User: How does this antibody Fv sit on its target, a RecA/RadA recombinase from Veillonella?

Target: MATYVNKGETVTFTATEAVAYGNVVAFATRIGVALENIPAGGSGTVGITGVYEIQAKASDKMAVGDAVYWSKTNKEITITADGNTPAGIAVSDKAAATAGVVAVKIG

Starting design: VH: EVTLKESGPALVKPTQTLTLTCTFSGFPLEGELSLIGWIRQPPGKALEWLANIWANDKKSYNPSLKNRLTISKDTSKNQVVLTMTNMDPVDTATYYCARERLASFAVWGQGTMVTVSS VL: DIQMTQSPSSLSASVGDRVTITCLASEDILGNLAWYQQKPGKAPKLLIYAASYLQSGVPSRFSGSGSGTDYTLTISSLQPEDFATYYCQQSDPYSWTFGGGTKVEIK

Predicted structure:
């Protein structure tokens, strides 16, 4: 049995440390993006669907459709799964050895 | 290629209402964090933020100017419109619109100079 | 409302010099700080986002650093095209604030 609540585009997140607007928030098996500044100990809105441009590991090559992961330590998207949080799929190409962002479909 | 262009009157009399249009292309105004902002710069002075509008129609205004500003959009025309009431000579400035990315104004229009004088 | 104090207001330097510009925020801005370059009669150009990330197409002699309330833009070896006015900006999305600017002039 289930009841519709909403489109599932956001969640309320309670931060243990302050989170700036636009920062990636890692959950157990996915990521979100903070839609506002969230103070330590406070609650705020985190986007959990959609496409976001996110800083990517410069050495990694990424192609549309690749599974990508969030490195909390390095604060970047990587193709390396081990030790990182599933982020979604790349929806833009990123050349190897090029600093910049990649578009990620999260959710 | 992402572009923005400001349009509106070059000369406005004191007390009149200024209406500026930002026409943009090369990107869709979509998503929770996608926004366009307005910034002004009086001649020889620093940049001053005026207002933002998000794709979801959320809006924010400079607190010192909020009762004079209205921002709106028409996504079917790729336009954002800023209205500023009760213009004064101190409001003489170059007015820019800009696309935000990554919590920064990544792409700016060329700006439009608005002079407020009798 | 977050105040941004930028210093110095102007400086003179020679080609090849290392140039350092600072911004102090009145409260912790969580690394949400951008740096812009503006030449006379032109729109500002984004150099650095999120305190330390280089915008695409910006030369690597530009770098940003800092955290909390203290942020720095460094030009490692000043070039003729770098004579301009530089602005910092904090990006709380509901109250954006620019610094007063730093004019970099040729000695």
């Amino acid at each position: 049995m289930a009841t519709y609540v909403n489109k599932g585009e956001t969640v309320t997140f309670t931060a243990t440390e302050a989170v700036a607007y636009g920062n990636v928030v890692a959950f157990a098996t996915r990521i979100g993006v903070a839609l506002e500044n969230i103070p330590a100990g406070g609650s705020g809105t985190v986007g959990i669907t959609g496409v976001y441009e996110i800083q990517a590991k410069a050495s990694d090559k990424m192609a549309v459709g690749d599974a990508v992961y969030w490195s909390k330590t390095n604060k970047e998207i990587t193709i390396t799964a081990d030790g990182n949080t599933p982020a979604g799929i790349a929806v833009s190409d990123k050349a190897a050895a090029t600093a910049g962002v990649v578009a990620v479909k999260i959710g | 290629e992402v572009t923005l262009k400001e349009s509106g009157p070059a000369l406005v009399k004191p007390t009149q209402t200024l209406t500026l249009t930002c026409t943009f292309s090369g990107f869709p105004l979509e998503g929770e964090l996608s926004l366009i902002g307005w910034i002004r710069q009086p001649p020889g002075k620093a940049l001053e933020w005026l207002a933002n509008i998000w794709a979801n129609d959320k809006k924010s205004y400079n607190p010192s100017l909020k009762n004079r500003l209205t921002i709106s959009k028409d996504t079917s025309k790729n336009q954002v419109v800023l209205t500023m009431t009760n213009m004064d000579p101190v409001d003489t400035a170059t007015y820019y619109c800009a696309r935000e990315r990554l919590a920064s104004f990544a792409v700016w229009g060329q700006g439009t100079m608005v002079t407020v004088s009798s | 409302d977050i105040q941004m104090t930028q210093s110095p207001s102007s400086l003179s330097a020679s080609v090849g010099d290392r140039v350092t510009i600072t911004c102090l925020a009145s409260e912790d801005i969580l690394g949400n700080l951008a740096w812009y370059q503006q030449k006379p009669g032109k729109a500002p150009k984004l150099l650095i986002y999120a305190a330390s990330y280089l915008q695409s197409g910006v030369p690597s002699r530009f770098s940003g650093s800092g955290s909390g309330t203290d942020y720095t833009l460094t030009i490692s070896s000043l070039q003729p095209e770098d004579f301009a006015t530089y602005y910092c900006q904090q990006s709380d999305p509901y109250s954006w604030t620019f610094g007063g600017g730093t004019k970099v002039e040729i000695k």

Advisor: All structures and outcomes here are computed predictions, not measurements. Numbering runs sequentially along each chain, heavy (HC) or light (LC).

Target Y21 is surrounded: HC L33, HC A103 and LC P93 lie against it, HC W54 hydrogen-bonds to it, and LC N32 bonds to its backbone. HC R101 and L102 meet target E53, while LC Y49 and Y53 meet target Q55. This design is the current lead until a mutant surpasses it.

User: What does L to I at HC position 102 do?

Advisor: This CDR-H3 leucine rests against target E53 and V101. Predicted affinity decreases. Isoleucine keeps only the V101 contact, perhaps because branching near the backbone fits less well.

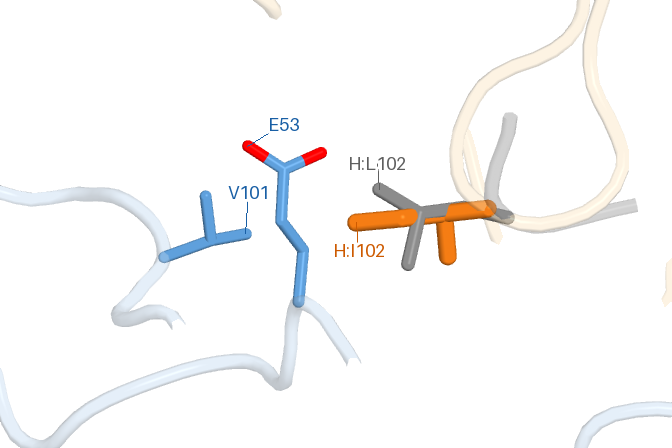
HC L to I at position 102, old side chain gray and new orange, with target E53 and V101 in blue. Only one of the repeated predictions is pictured each time, with dashes for its possible hydrogen bonds; the discussion ignores those that don't recur across predictions.

User: And LC Y to Q at position 49 with D to L at 92?

Advisor: Framework Y49 hydrogen-bonds to target Q55; D92 in CDR-L3 grazes target N37. Predicted binding is much weaker. No reliable pose emerges, so contacts cannot explain why.

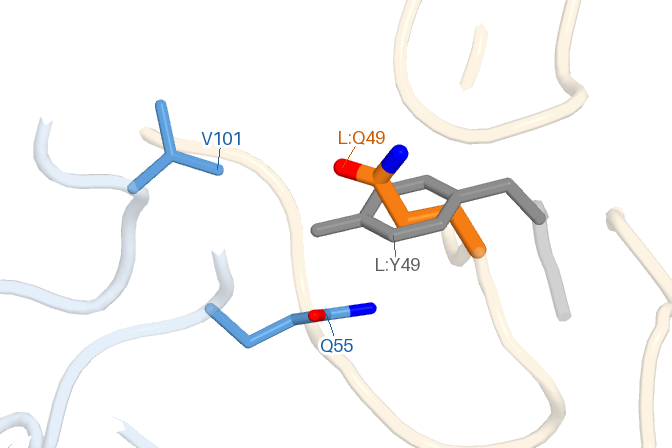
LC Y to Q at position 49, with target Q55 and V101.

User: What about A to H at HC position 103 with D to Q at LC 92?

Advisor: HC A103 touches target Y21, and LC D92 skims target N37. The pair is predicted to be harmful. Histidine adds target G22 and LC P93 gains N37, but LC N32 loses its backbone bond and LC L30 leaves target A18. The larger ring may displace the light chain.

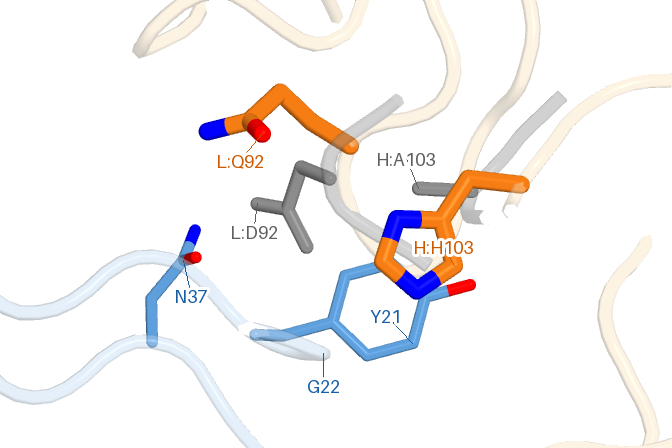
HC A to H at position 103 and LC D to Q at 92, with target Y21, G22 and N37.

User: HC L to Y at position 33, plus R to K at 101?

Advisor: L33 in CDR-H1 nestles among target Y21, L35 and Y52; R101 forms a salt bridge with target E53. The mutant is inferior by the score. Lysine keeps the bridge, while tyrosine trades target Y21 and Y52 for T10. HC E100 replaces W54 in bonding to Y21, and HC E32 leaves L35. Tyrosine may be too bulky, though neither substitution is isolated.

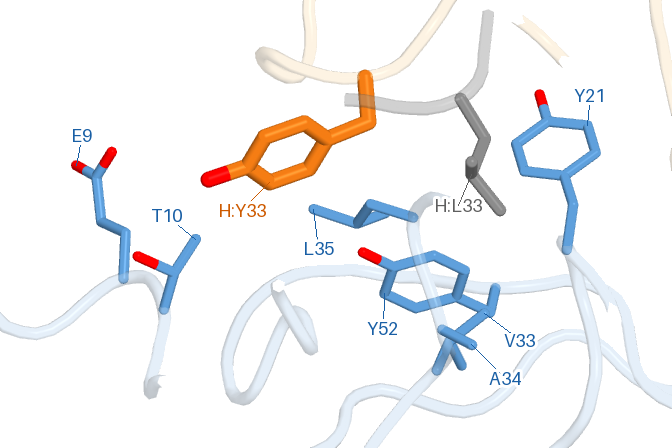
HC L to Y at position 33, with target T10, Y21, L35 and Y52.

User: E to D at HC position 100 with L to K at LC 30?

Advisor: HC E100 has no stable target contact; L30 in CDR-L1 covers target A18 and A20. Predicted binding is weaker. Aspartate stays unengaged, lysine only brushes A20, and LC N32 loses its bond. The alanines probably prefer a nonpolar neighbour.

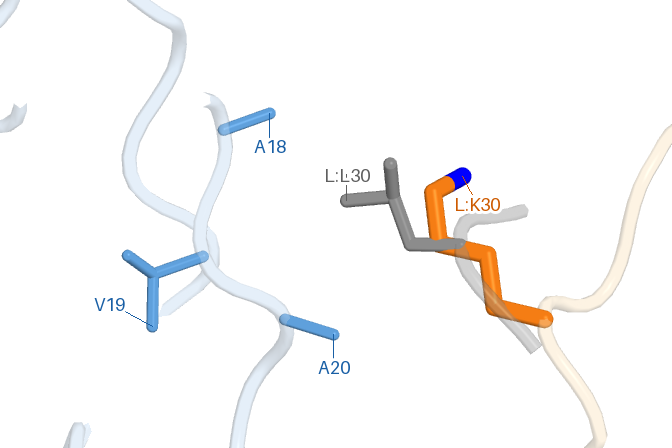
LC L to K at position 30, with target A18, V19 and A20.

User: How about LC Y to L at position 49 with D to N at 92?

Advisor: The original residues bond to target Q55 and graze target N37, respectively. This combination is predicted to be deleterious. Asparagine still grazes N37, which LC L30 now also meets, but LC L49 finds no steady partner. Losing the tyrosine's hydrogen bond is a plausible cause.

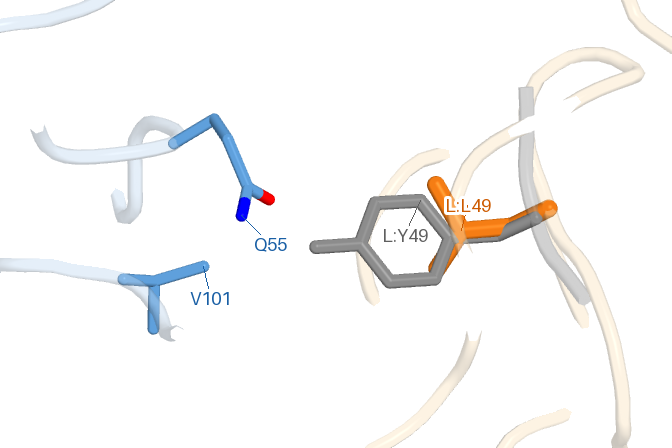
LC Y to L at position 49, with target Q55 and V101.

User: And L to M at HC position 102?

Advisor: Leucine here contacts target E53 and V101. Predicted affinity increases, making this the current lead. Methionine keeps both contacts; its flexible, unbranched chain may fit them more closely than leucine or isoleucine can.

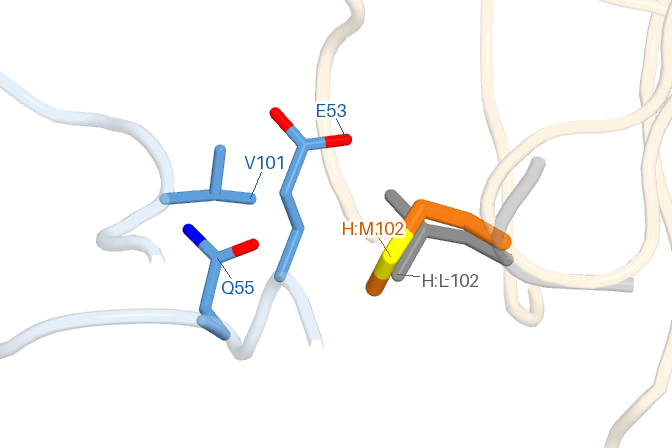
HC L to M at position 102, with target E53, Q55 and V101.

User: E to D at HC position 100 with Y to H at LC 53?

Advisor: HC E100 lacks a steady target partner, and Y53 in CDR-L2 leans on target Q55. The mutant is superior by the score, and both substitutions join the current lead. Histidine still meets Q55 and aspartate remains unengaged, so the contacts neither explain the gain nor assign it.

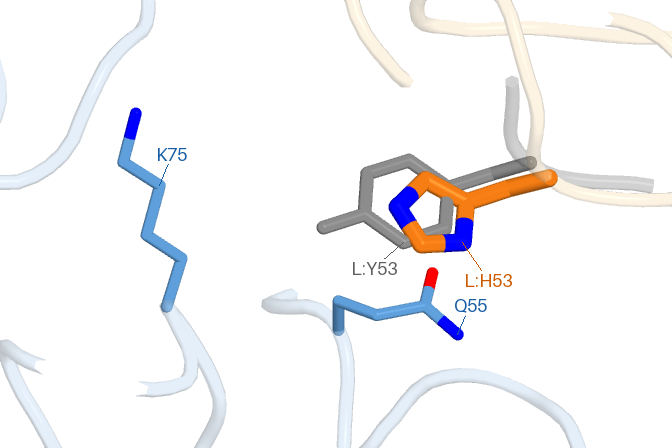
LC Y to H at position 53, with target Q55 and K75.

User: What does Y to D at LC position 49 do?

Advisor: It replaces the tyrosine bonded to target Q55. Predicted affinity decreases sharply. Aspartate makes no lasting contact, although LC H53 now bonds to Q55 and LC L30 reaches target V19. Like glutamine and leucine, it probably lacks the reach of tyrosine's ring and hydroxyl.

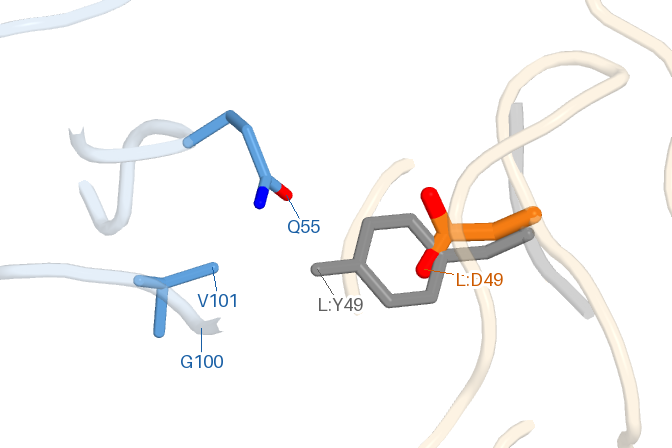
LC Y to D at position 49, with target Q55, G100 and V101.

User: R to K at HC position 101 with N to E at LC 32?

Advisor: HC R101 pairs with target E53; N32 in CDR-L1 bonds to target Y21's backbone. Predicted binding is weaker. The salt bridge survives, but glutamate lies against target A20 without the backbone bond. HC M102 loses E53, and LC P93 shifts from target E36 to N37. Either substitution could be responsible.

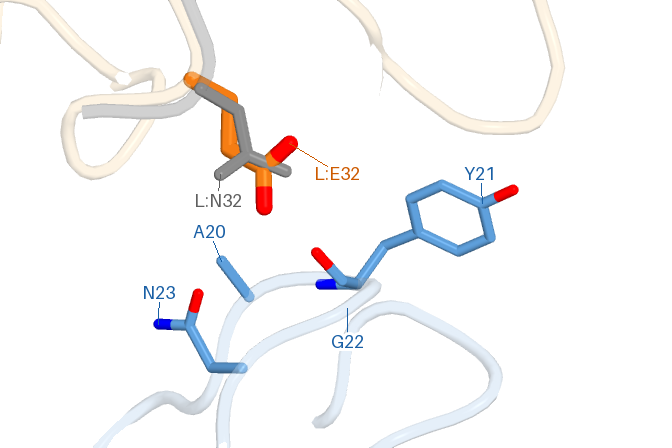
LC N to E at position 32, with target A20, Y21, G22 and N23.

User: And N to P at LC position 32 alone?

Advisor: This replaces the same partner of target Y21's backbone. It is predicted to be harmful. Proline only skims Y21; LC L30 and P93 gain target N37, and P93 leaves target E36. Proline cannot donate a hydrogen bond, which suggests that asparagine's amide matters.

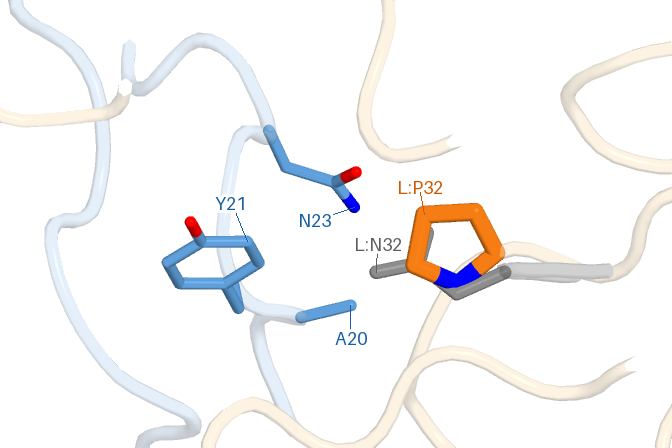
LC N to P at position 32, with target A20, Y21 and N23.

User: What about HC E to L at position 32 with K to R at 58?

Advisor: E32 in CDR-H1 touches target L35 near the similarly charged target E9; K58 in CDR-H2 scarcely reaches L35. The pair is predicted to be beneficial and enters the current lead. Leucine keeps the packing without the charge, and arginine hydrogen-bonds to L35's backbone, though LC P93 loses target E36. Relieved repulsion, the new bond or both may account for it.

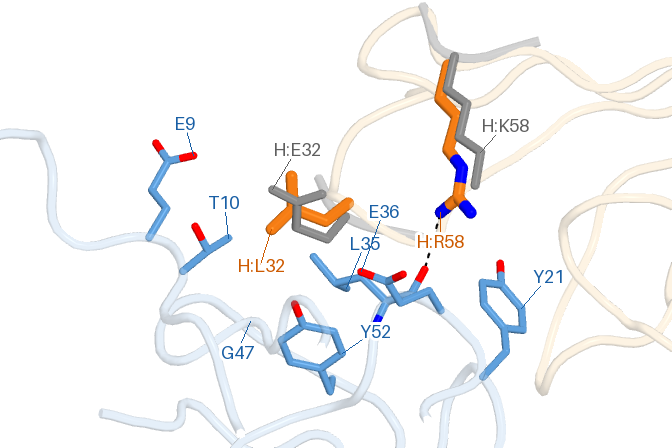
HC E to L at position 32 and K to R at 58, with target E9, L35 and E36.

User: S to A at LC position 91?

Advisor: This CDR-L3 serine lightly touches target Y21. The substitution is predicted to be neutral, so the current lead keeps serine. Alanine touches just as lightly, suggesting the hydroxyl adds little.

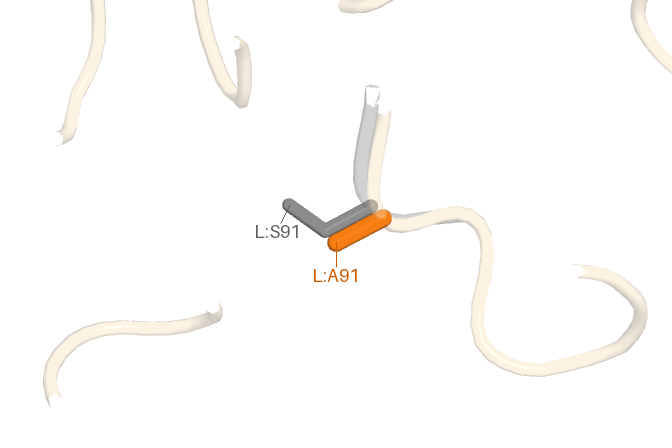
LC S to A at position 91, with no target residue near enough to draw.

User: M to I at HC position 102 with H to Y at LC 53?

Advisor: HC M102 lies against target E53 and V101, and LC H53 against target Q55. The mutant is far inferior by the score. Tyrosine retains Q55, but isoleucine hardly reaches either partner. That fits isoleucine's earlier result, although restoring tyrosine may contribute.

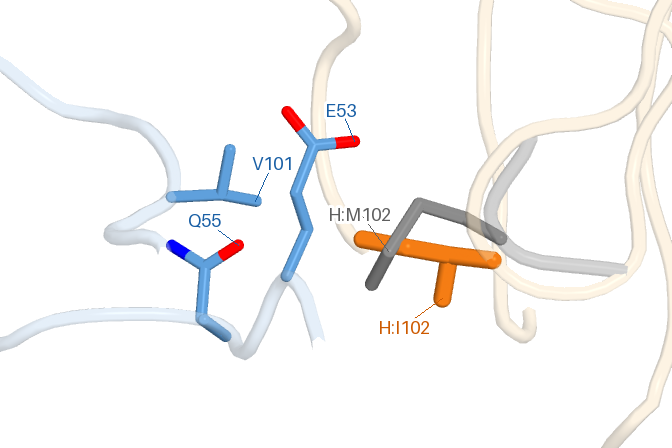
HC M to I at position 102, with target E53, Q55 and V101.

User: HC R to Y at position 101 with A to K at 103?

Advisor: R101 bridges to target E53, and A103 sits against target Y21. Predicted affinity decreases greatly. Tyrosine only brushes target E53 and V101. Lysine contacts Y21 and bonds to its backbone, while LC N32 loses that bond. LC P93 gains target N37, but HC M102 leaves V101 and LC L30 leaves target A18. The missing salt bridge and crowding at Y21 are both plausible causes.

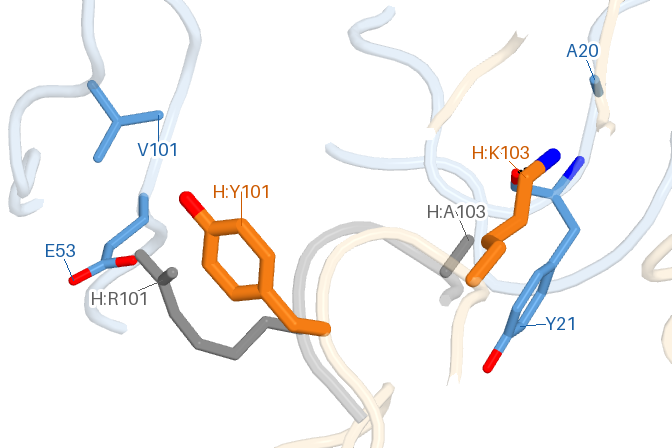
HC R to Y at position 101 and A to K at 103, with target Y21, E53 and V101.

User: L to P at HC position 33 with S to E at LC 91?

Advisor: HC L33 contacts target Y21, L35 and Y52, while LC S91 grazes Y21. Predicted binding is far weaker. The pose is too uncertain to read contacts from; proline might distort CDR-H1, or glutamate might bury a charge.

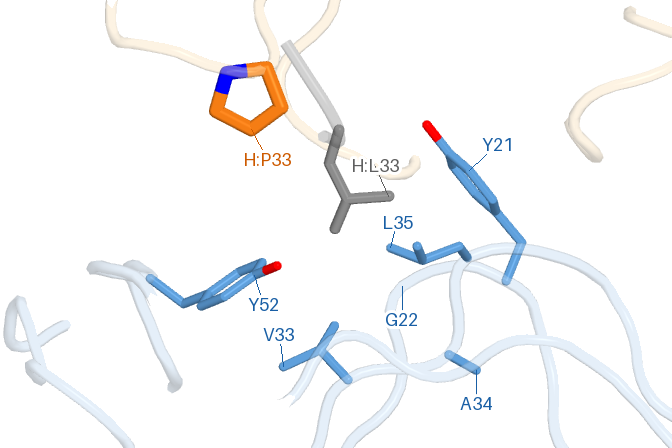
HC L to P at position 33, overlaid on the current lead's pose, with target Y21, L35 and Y52.

User: Which design is best overall?

Advisor: The current lead, with predicted binding far stronger than at the start. It carries HC L32, R58, D100 and M102, plus LC H53, and its interface is confidently modelled.

Final design: VH: EVTLKESGPALVKPTQTLTLTCTFSGFPLEGLLSLIGWIRQPPGKALEWLANIWANDRKSYNPSLKNRLTISKDTSKNQVVLTMTNMDPVDTATYYCARDRMASFAVWGQGTMVTVSS VL: DIQMTQSPSSLSASVGDRVTITCLASEDILGNLAWYQQKPGKAPKLLIYAASHLQSGVPSRFSGSGSGTDYTLTISSLQPEDFATYYCQQSDPYSWTFGGGTKVEIK

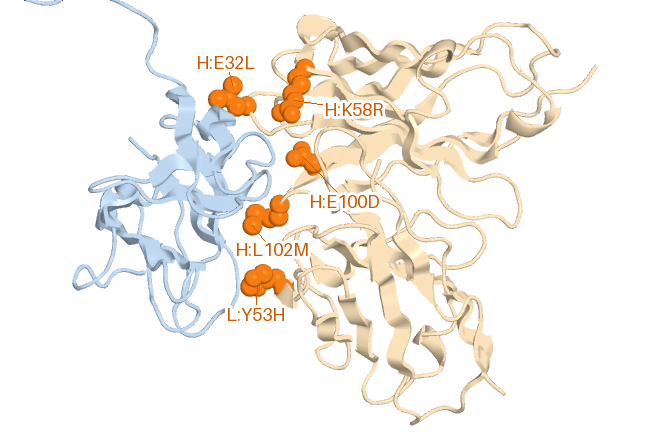
The final complex, target pale blue and binder pale orange, with substituted side chains as orange spheres.

User: What does this target want from a binder?

Advisor: The predictions favor enclosing target Y21 with aliphatic HC L33, small HC A103 and LC P93, plus hydrogen bonds from HC W54 and LC N32. Around target E53, Q55 and V101, they favor positive HC R101, flexible HC M102 and the ring and hydroxyl of LC Y49. Nonpolar LC L30 suits target A18 and A20. Near target E9 and L35, uncharged HC L32 and hydrogen-bonding R58 are favored as a pair; HC D100 and LC H53 are likewise supported only together.

They argue against isoleucine at HC 102, smaller residues at LC 49 and changes that break LC N32's bond to the target backbone. Less certainly, since these come from paired substitutions, they disfavor bulk at HC 103, tyrosine or proline at HC 33, lysine at LC 30 and replacing HC R101.